Researcher: The target is a helix-turn-helix transcriptional regulator from Gammaproteobacteria: MGKITQGEALRKLRVEVLGLKQDEYAKLVSVSRKTLSDVENNRGNYSADIINKIFKPFGLQTGLVPISKSLIASLFS

The starting nanobody, numbered sequentially along its chain, is: QVQLQESGGGLVQAGGSLRLSCAASGSLFSNNSMGWYRQAPGKEREFVATIAWDGEALYADSVKGRFTISRDNAKNTVYLQMNSLKPEDTAVYYCAVVQQRGGSITDFEVYWGQGTQVTVSS

Co-folded model of the target and the binder:
């Protein structure tokens, strides 16, 4: 499965949708260029609040996904 | 199906004003951000403005102070009020929506409108 990482998704959205350089995008969402570069390149650990702030121009936010559908089903059986 | 329909383009004299509209069909946009982009002949598409579900607006430097983005959530419609228009604002204007489909931040689709022509004569 050719899933993209969170950082790859951000770079794709920044480049292909907005057409902005990293410093321009960092200014737009009020984070440092280092923070943006780290997130795009999967470096470091950043809070969900920081990730949500960075993705807000696209209306994207972190959430929970089920990791086991059979476990969820058995809890309700 | 989600569809985006731009309207409001046309020919206007420099210094004039136009208001673009982008209506989204399908009633699926509860947490979307909508944006405007433009492409002049022979140039790459450029970001103009985006507005989040909560009304927070962001603008390209080239349009700050002249353009205002707004949304009417009841109608799933975004507007771009363009004042003090210049010949360099001439372009096809596109609206776009990024819609998150699930809990993962990477699980999204991008929808583009067909575009509306804005022509600013000197």

Modeller: All structures and outcomes here come from computation, not from experimental measurement.

Researcher: What does I105→P, in the nanobody's CDR3, do?

Modeller: It ranks worse than the starting design, our reference. Isoleucine lies against target Q6, F55, L60 and Q61. Proline trades Q6 for T62, while binder F108 loses target A9 and binder S33 shifts its hydrogen bonding. The short, rigid ring may fit this patch less well.

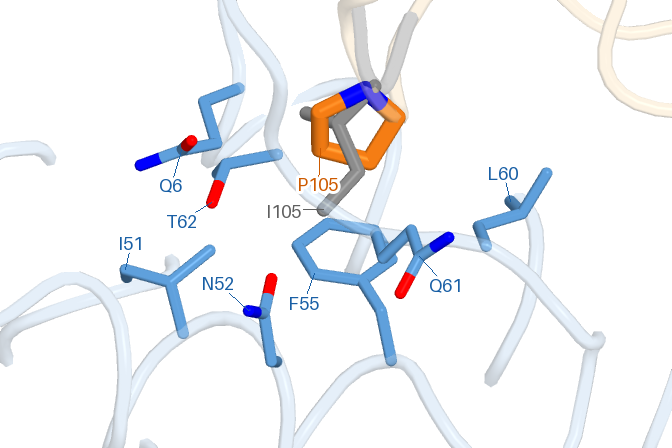
I105→P beside target Q6, F55, L60, Q61 and T62, with the old side chain gray, the new one orange and target residues blue. Throughout, dashed lines are the polar contacts of just the one model drawn; a bond that most other predictions lack is treated as absent in the text.

Researcher: And Y59→W, in CDR2?

Modeller: Predicted affinity is about the same. Either aromatic ring only grazes target L28, so the larger one seems to have little extra surface to use.

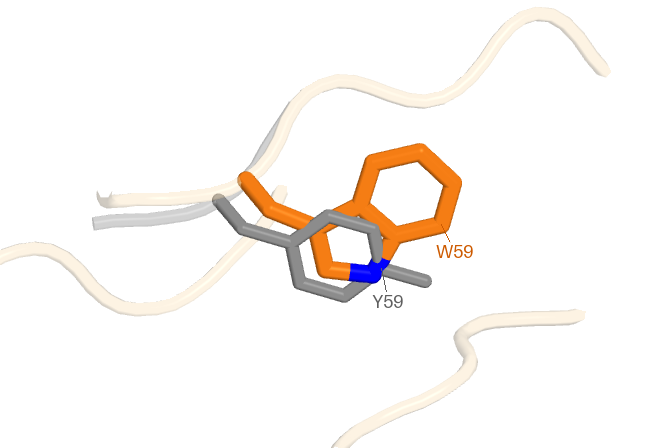
Y59→W, with no target residue near enough to be drawn.

Researcher: How does T106→V fare in CDR3?

Modeller: The ranking hardly moves. Valine has nearly threonine's shape and keeps its contacts with target Q6 and A9, suggesting that the hydroxyl is dispensable.

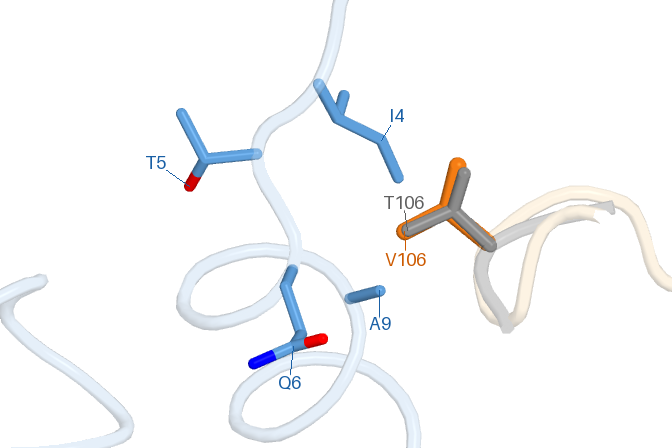
T106→V beside target I4, T5, Q6 and A9.

Researcher: What about G103→L, in the same loop?

Modeller: By the model, it is about as likely to bind as the reference. Glycine makes a backbone hydrogen bond with target G63, whereas leucine rests against target V65 and P66. The nonpolar contact may simply offset the lost bond.

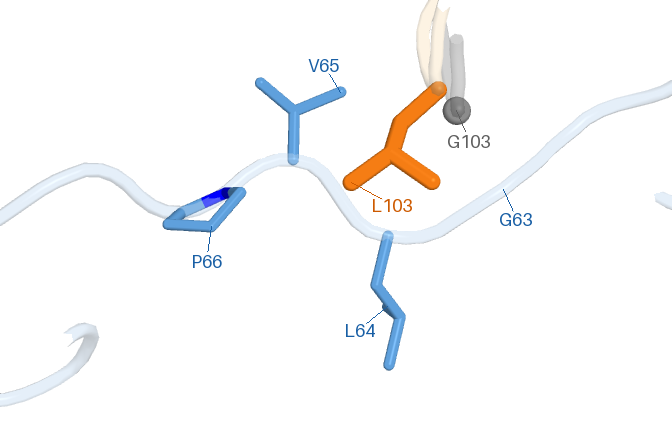
G103→L beside target G63, L64, V65 and P66.

Researcher: What happens with S33→A, in CDR1?

Modeller: It ranks level with the reference. Serine hydrogen-bonds to the backbone of target K56 and G59 and touches target F58. Alanine keeps only the F58 contact, so those bonds appear to add little.

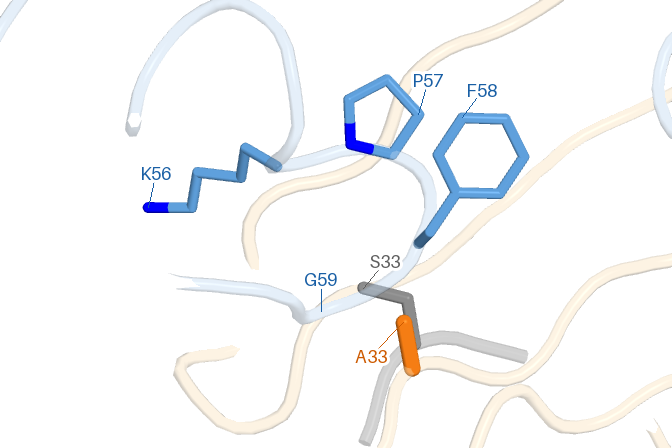
S33→A beside target K56, P57, F58 and G59.

Researcher: And L58→F, in the nanobody's CDR2?

Modeller: Predicted affinity is higher, and this variant becomes the reference. Leucine touches target L28 and P57. Phenylalanine keeps both and reaches target K56 too, so its broad ring probably covers this surface more fully, including the lysine's hydrocarbon stem. Binder S33 also moves its hydrogen bonding from the backbone of target K56 and G59 to that of P57.

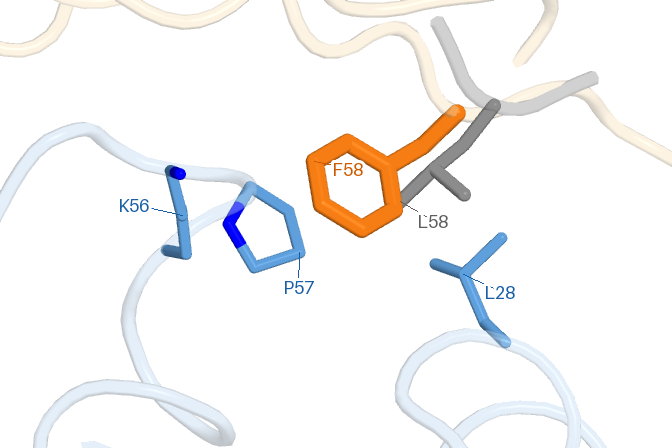
L58→F beside target L28, K56 and P57.

Researcher: With that carried forward, what does T106→Y do?

Modeller: It ranks worse. Tyrosine leaves threonine's partners, target Q6 and A9, for K3 and I4, and binder F108 loses target A9. Since valine is tolerated here, the ring is probably too bulky for the original spot.

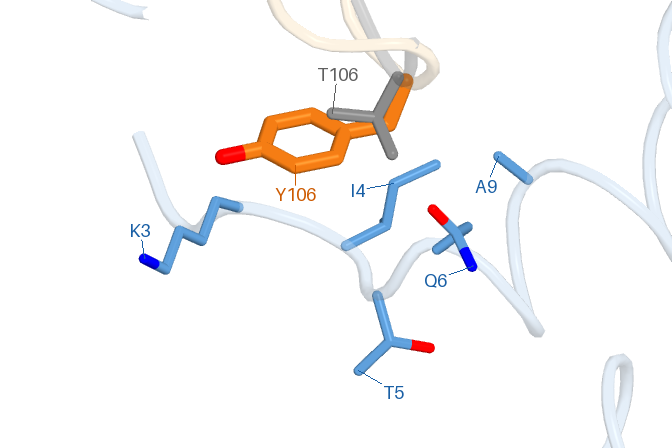
T106→Y beside target K3, I4, T5, Q6 and A9.

Researcher: How about G103→P?

Modeller: There is no real change in predicted affinity. In this reference, glycine only brushes target Q61, T62, G63 and V65, while proline settles against V65. With leucine also neutral, the position looks permissive.

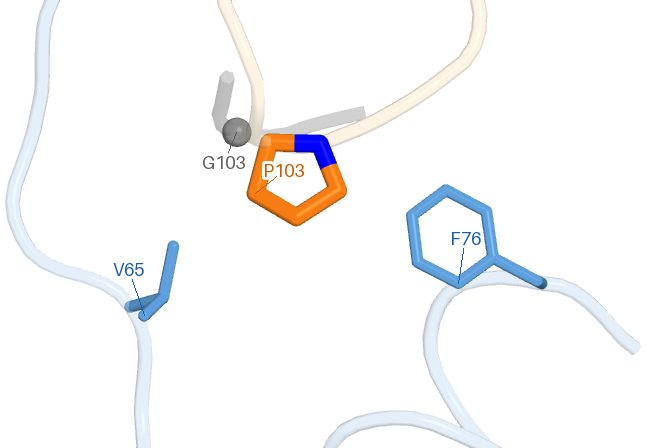
G103→P beside target V65 and F76.

Researcher: What comes of D54→E, in CDR2?

Modeller: The model makes it less likely to bind. Aspartate forms a salt bridge with target K56, but glutamate hardly reaches that lysine. The charge is unchanged, so the extra methylene probably puts the carboxylate out of position.

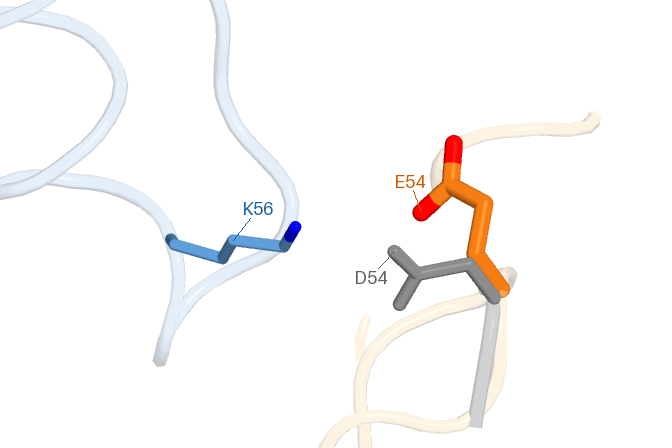
D54→E beside target K56.

Researcher: And I105→Y?

Modeller: This variant ranks better and takes over as the reference. Tyrosine keeps isoleucine's contacts with target Q6, F55, L60 and Q61, adds I51, N52 and T62, and hydrogen-bonds to N52. Binder T106 loses target Q6 and binder F108 loses target A9, but a large ring with a polar tip apparently suits this mixed patch well enough to outweigh that.

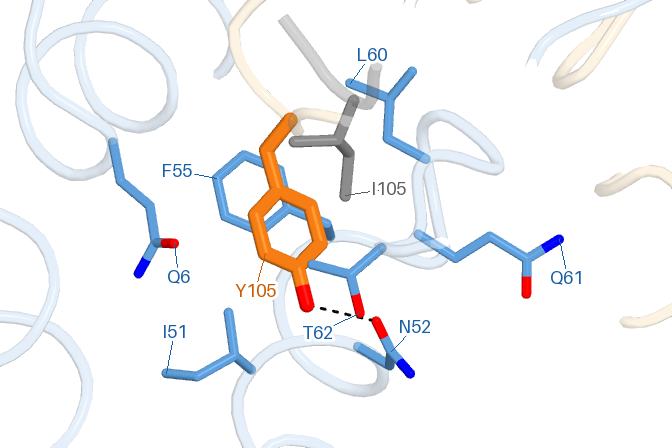
I105→Y beside target Q6, I51, N52, F55, L60, Q61 and T62.

Researcher: With binder F58 and Y105 in place, what does Y59→V do?

Modeller: Predicted affinity is far lower. Both residues merely skim target L28, so the contacts don't explain it. As tryptophan is tolerated, an aromatic ring here may support the nanobody's own structure.

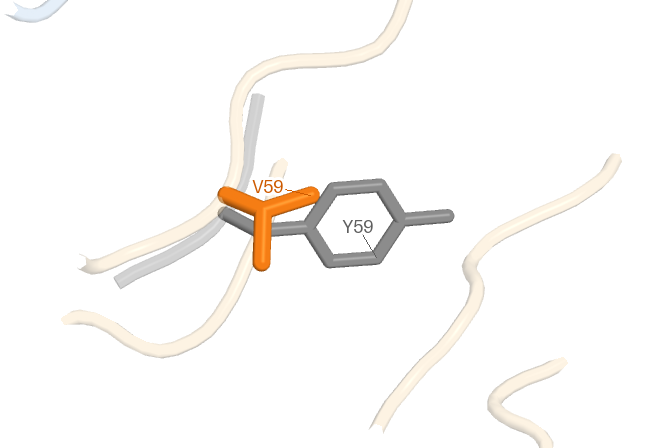
Y59→V, with no target residue near enough to be drawn.

Researcher: What about F29→Y, in CDR1?

Modeller: It ranks about the same, so the reference stays. Phenylalanine lightly touches target P66 and S68, and tyrosine sits more firmly against S68, apparently too small a difference to matter.

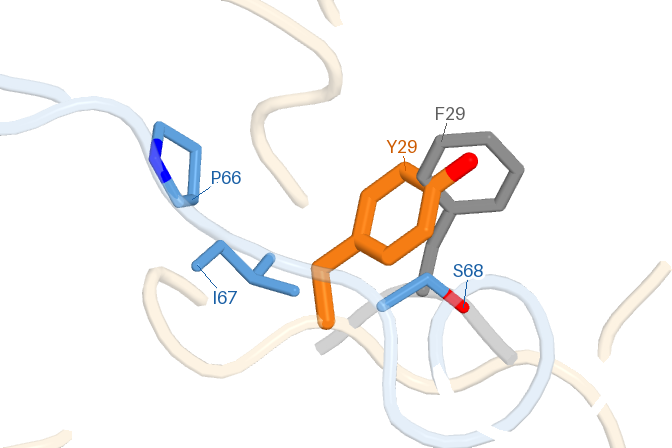
F29→Y beside target P66, I67 and S68.

Researcher: How does S33→R fare?

Modeller: By the model, it is much less likely to bind. Serine touches target F58 and hydrogen-bonds to the backbone of P57. With arginine, no reliable binding arrangement emerges, so its contacts can't be read. A long, charged side chain may not fit so near the target's backbone.

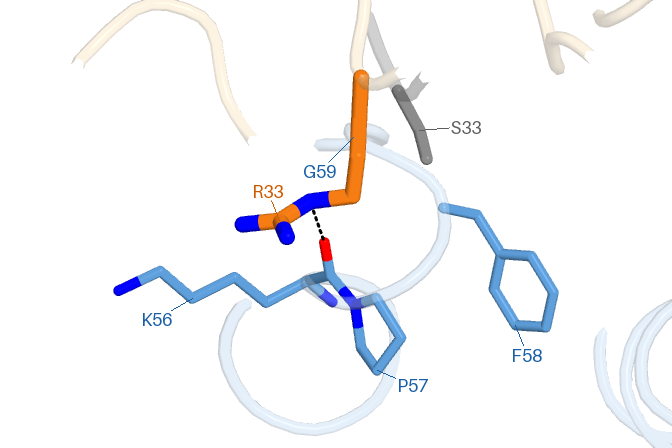
S33→R beside target K56, P57, F58 and G59.

Researcher: And its neighbour, N32→D?

Modeller: That ranks far worse. Asparagine lies against target G59 and hydrogen-bonds to its backbone, while aspartate holds no consistent target contact. Binder E56 also loses its packing against target K56. The likely problem is that aspartate, though similar in size, is charged and cannot donate a hydrogen bond from its side chain.

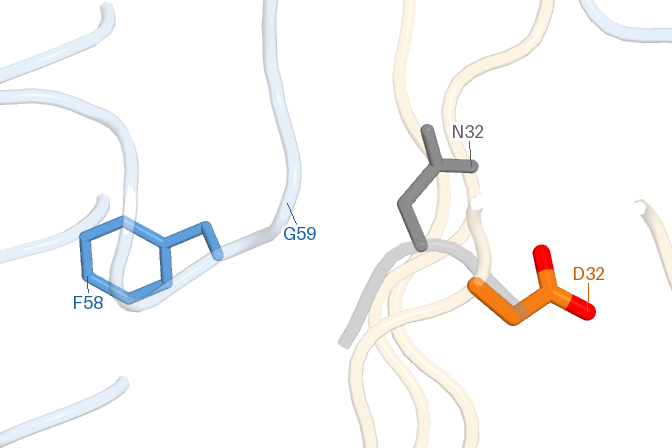
N32→D beside target F58 and G59.

Researcher: What does Q100→L do in CDR3?

Modeller: Predicted affinity is much lower. Leucine keeps glutamine's contact with target L60 but loses its hydrogen bond to the backbone of target Q61. Binder Y105 also loses its bond to target N52 and its contacts with Q61 and T62. The glutamine may therefore anchor the loop and help seat the tyrosine.

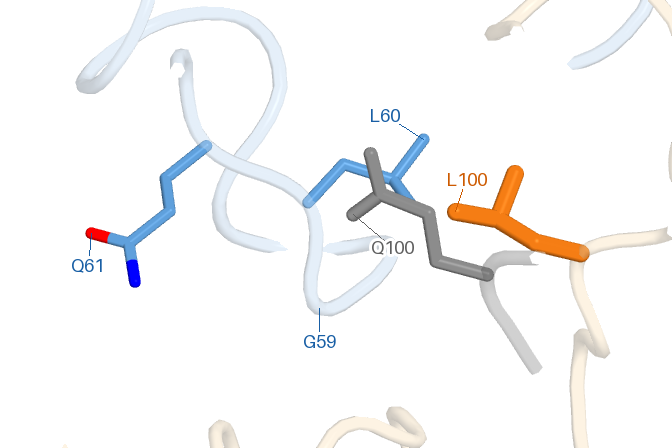
Q100→L beside target G59, L60 and Q61.

Researcher: How about S30→E, in CDR1?

Modeller: It ranks far below the reference. Serine only grazes target I67, glutamate finds no lasting partner, and binder E56 no longer lies against target K56. These small changes don't account for so large a drop.

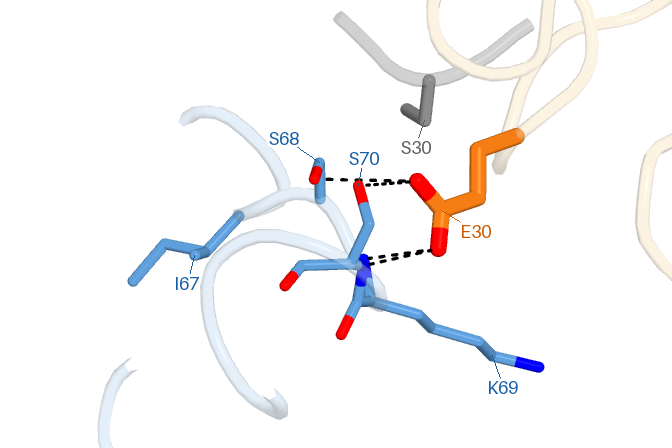
S30→E beside target I67, S68, K69 and S70.

Researcher: And F108→E, in CDR3?

Modeller: The model finds it far less likely to bind. Phenylalanine covers target L13 and L60, but glutamate keeps only L60, and binder T106 loses target A9. Binder Y105 gains a hydrogen bond to the backbone of target T62, yet that presumably cannot make up for putting a charge against leucines.

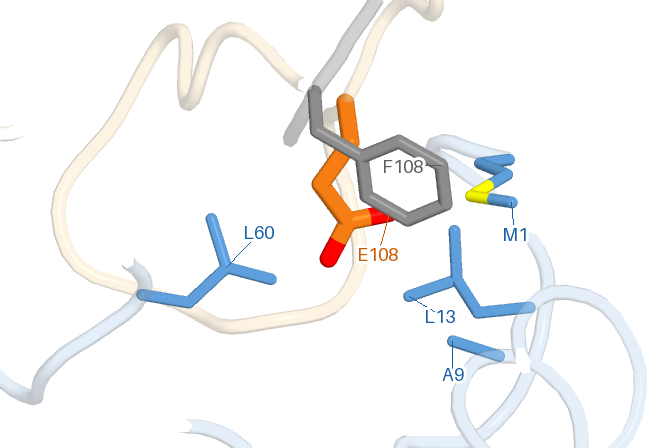
F108→E beside target M1, A9, L13 and L60.

Researcher: What happens with S33→L?

Modeller: Predicted affinity is far lower. Where serine meets target F58 and the backbone of P57, leucine leaves the complex without a dependable predicted arrangement. Alanine is tolerated while arginine and leucine are not, which points to size more than charge.

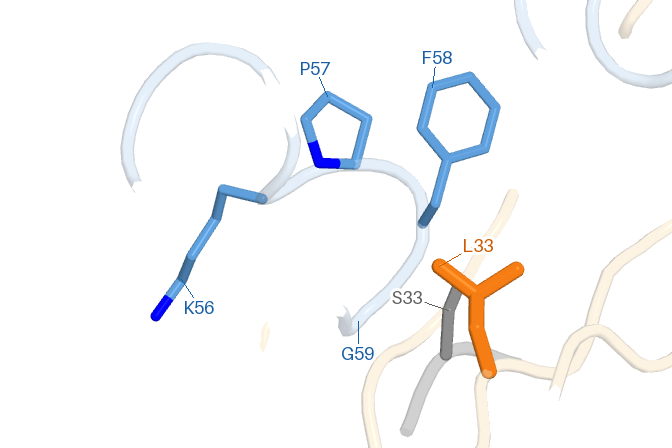
S33→L beside target K56, P57, F58 and G59.

Researcher: And F58→L, in the nanobody's CDR2?

Modeller: It ranks far worse. Restoring leucine keeps the contacts with target L28 and P57 but gives up K56. This suggests that the ring's wider coverage still matters with binder Y105 present.

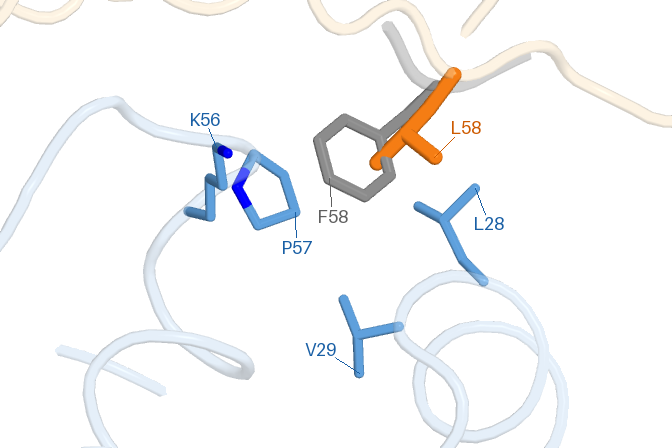
F58→L beside target L28, V29, K56 and P57.

Researcher: Which design comes out best overall?

Modeller: The one carrying L58→F and I105→Y. It ranks far better than the start, and its interface is predicted with confidence: QVQLQESGGGLVQAGGSLRLSCAASGSLFSNNSMGWYRQAPGKEREFVATIAWDGEAFYADSVKGRFTISRDNAKNTVYLQMNSLKPEDTAVYYCAVVQQRGGSYTDFEVYWGQGTQVTVSS

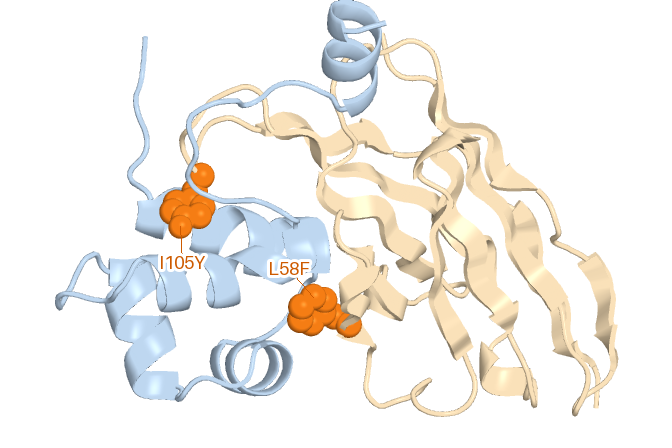
The whole final complex, with the target pale blue, the binder pale orange and the side chains that differ from the start as orange spheres.

Researcher: So what does this target want from a binder?

Modeller: The predictions favor aromatic rings on its nonpolar patches: binder F58 across target L28, K56 and P57, binder F108 over target L13 and L60, and binder Y105 against target I51, F55 and L60, with a hydrogen bond to N52.

They also favor well-placed polar groups: amides at binder N32 and Q100 for the backbone of target G59 and Q61, and the short acid at binder D54 for target K56. Binder E56 forms a salt bridge with that lysine too, and framework residues Y37, F47 and W112 cover target V17, L18 and L28 between them, though no replacement tests these.

On the binder, position 33 is best kept tiny, 106 compact and 59 aromatic, while 103 and 29 tolerate the replacements tried. The predictions argue against bulk at 33 or 106, proline at 105, leucine at 58 or 100, a longer acid at 54, and negative charge at 30, 32 or 108.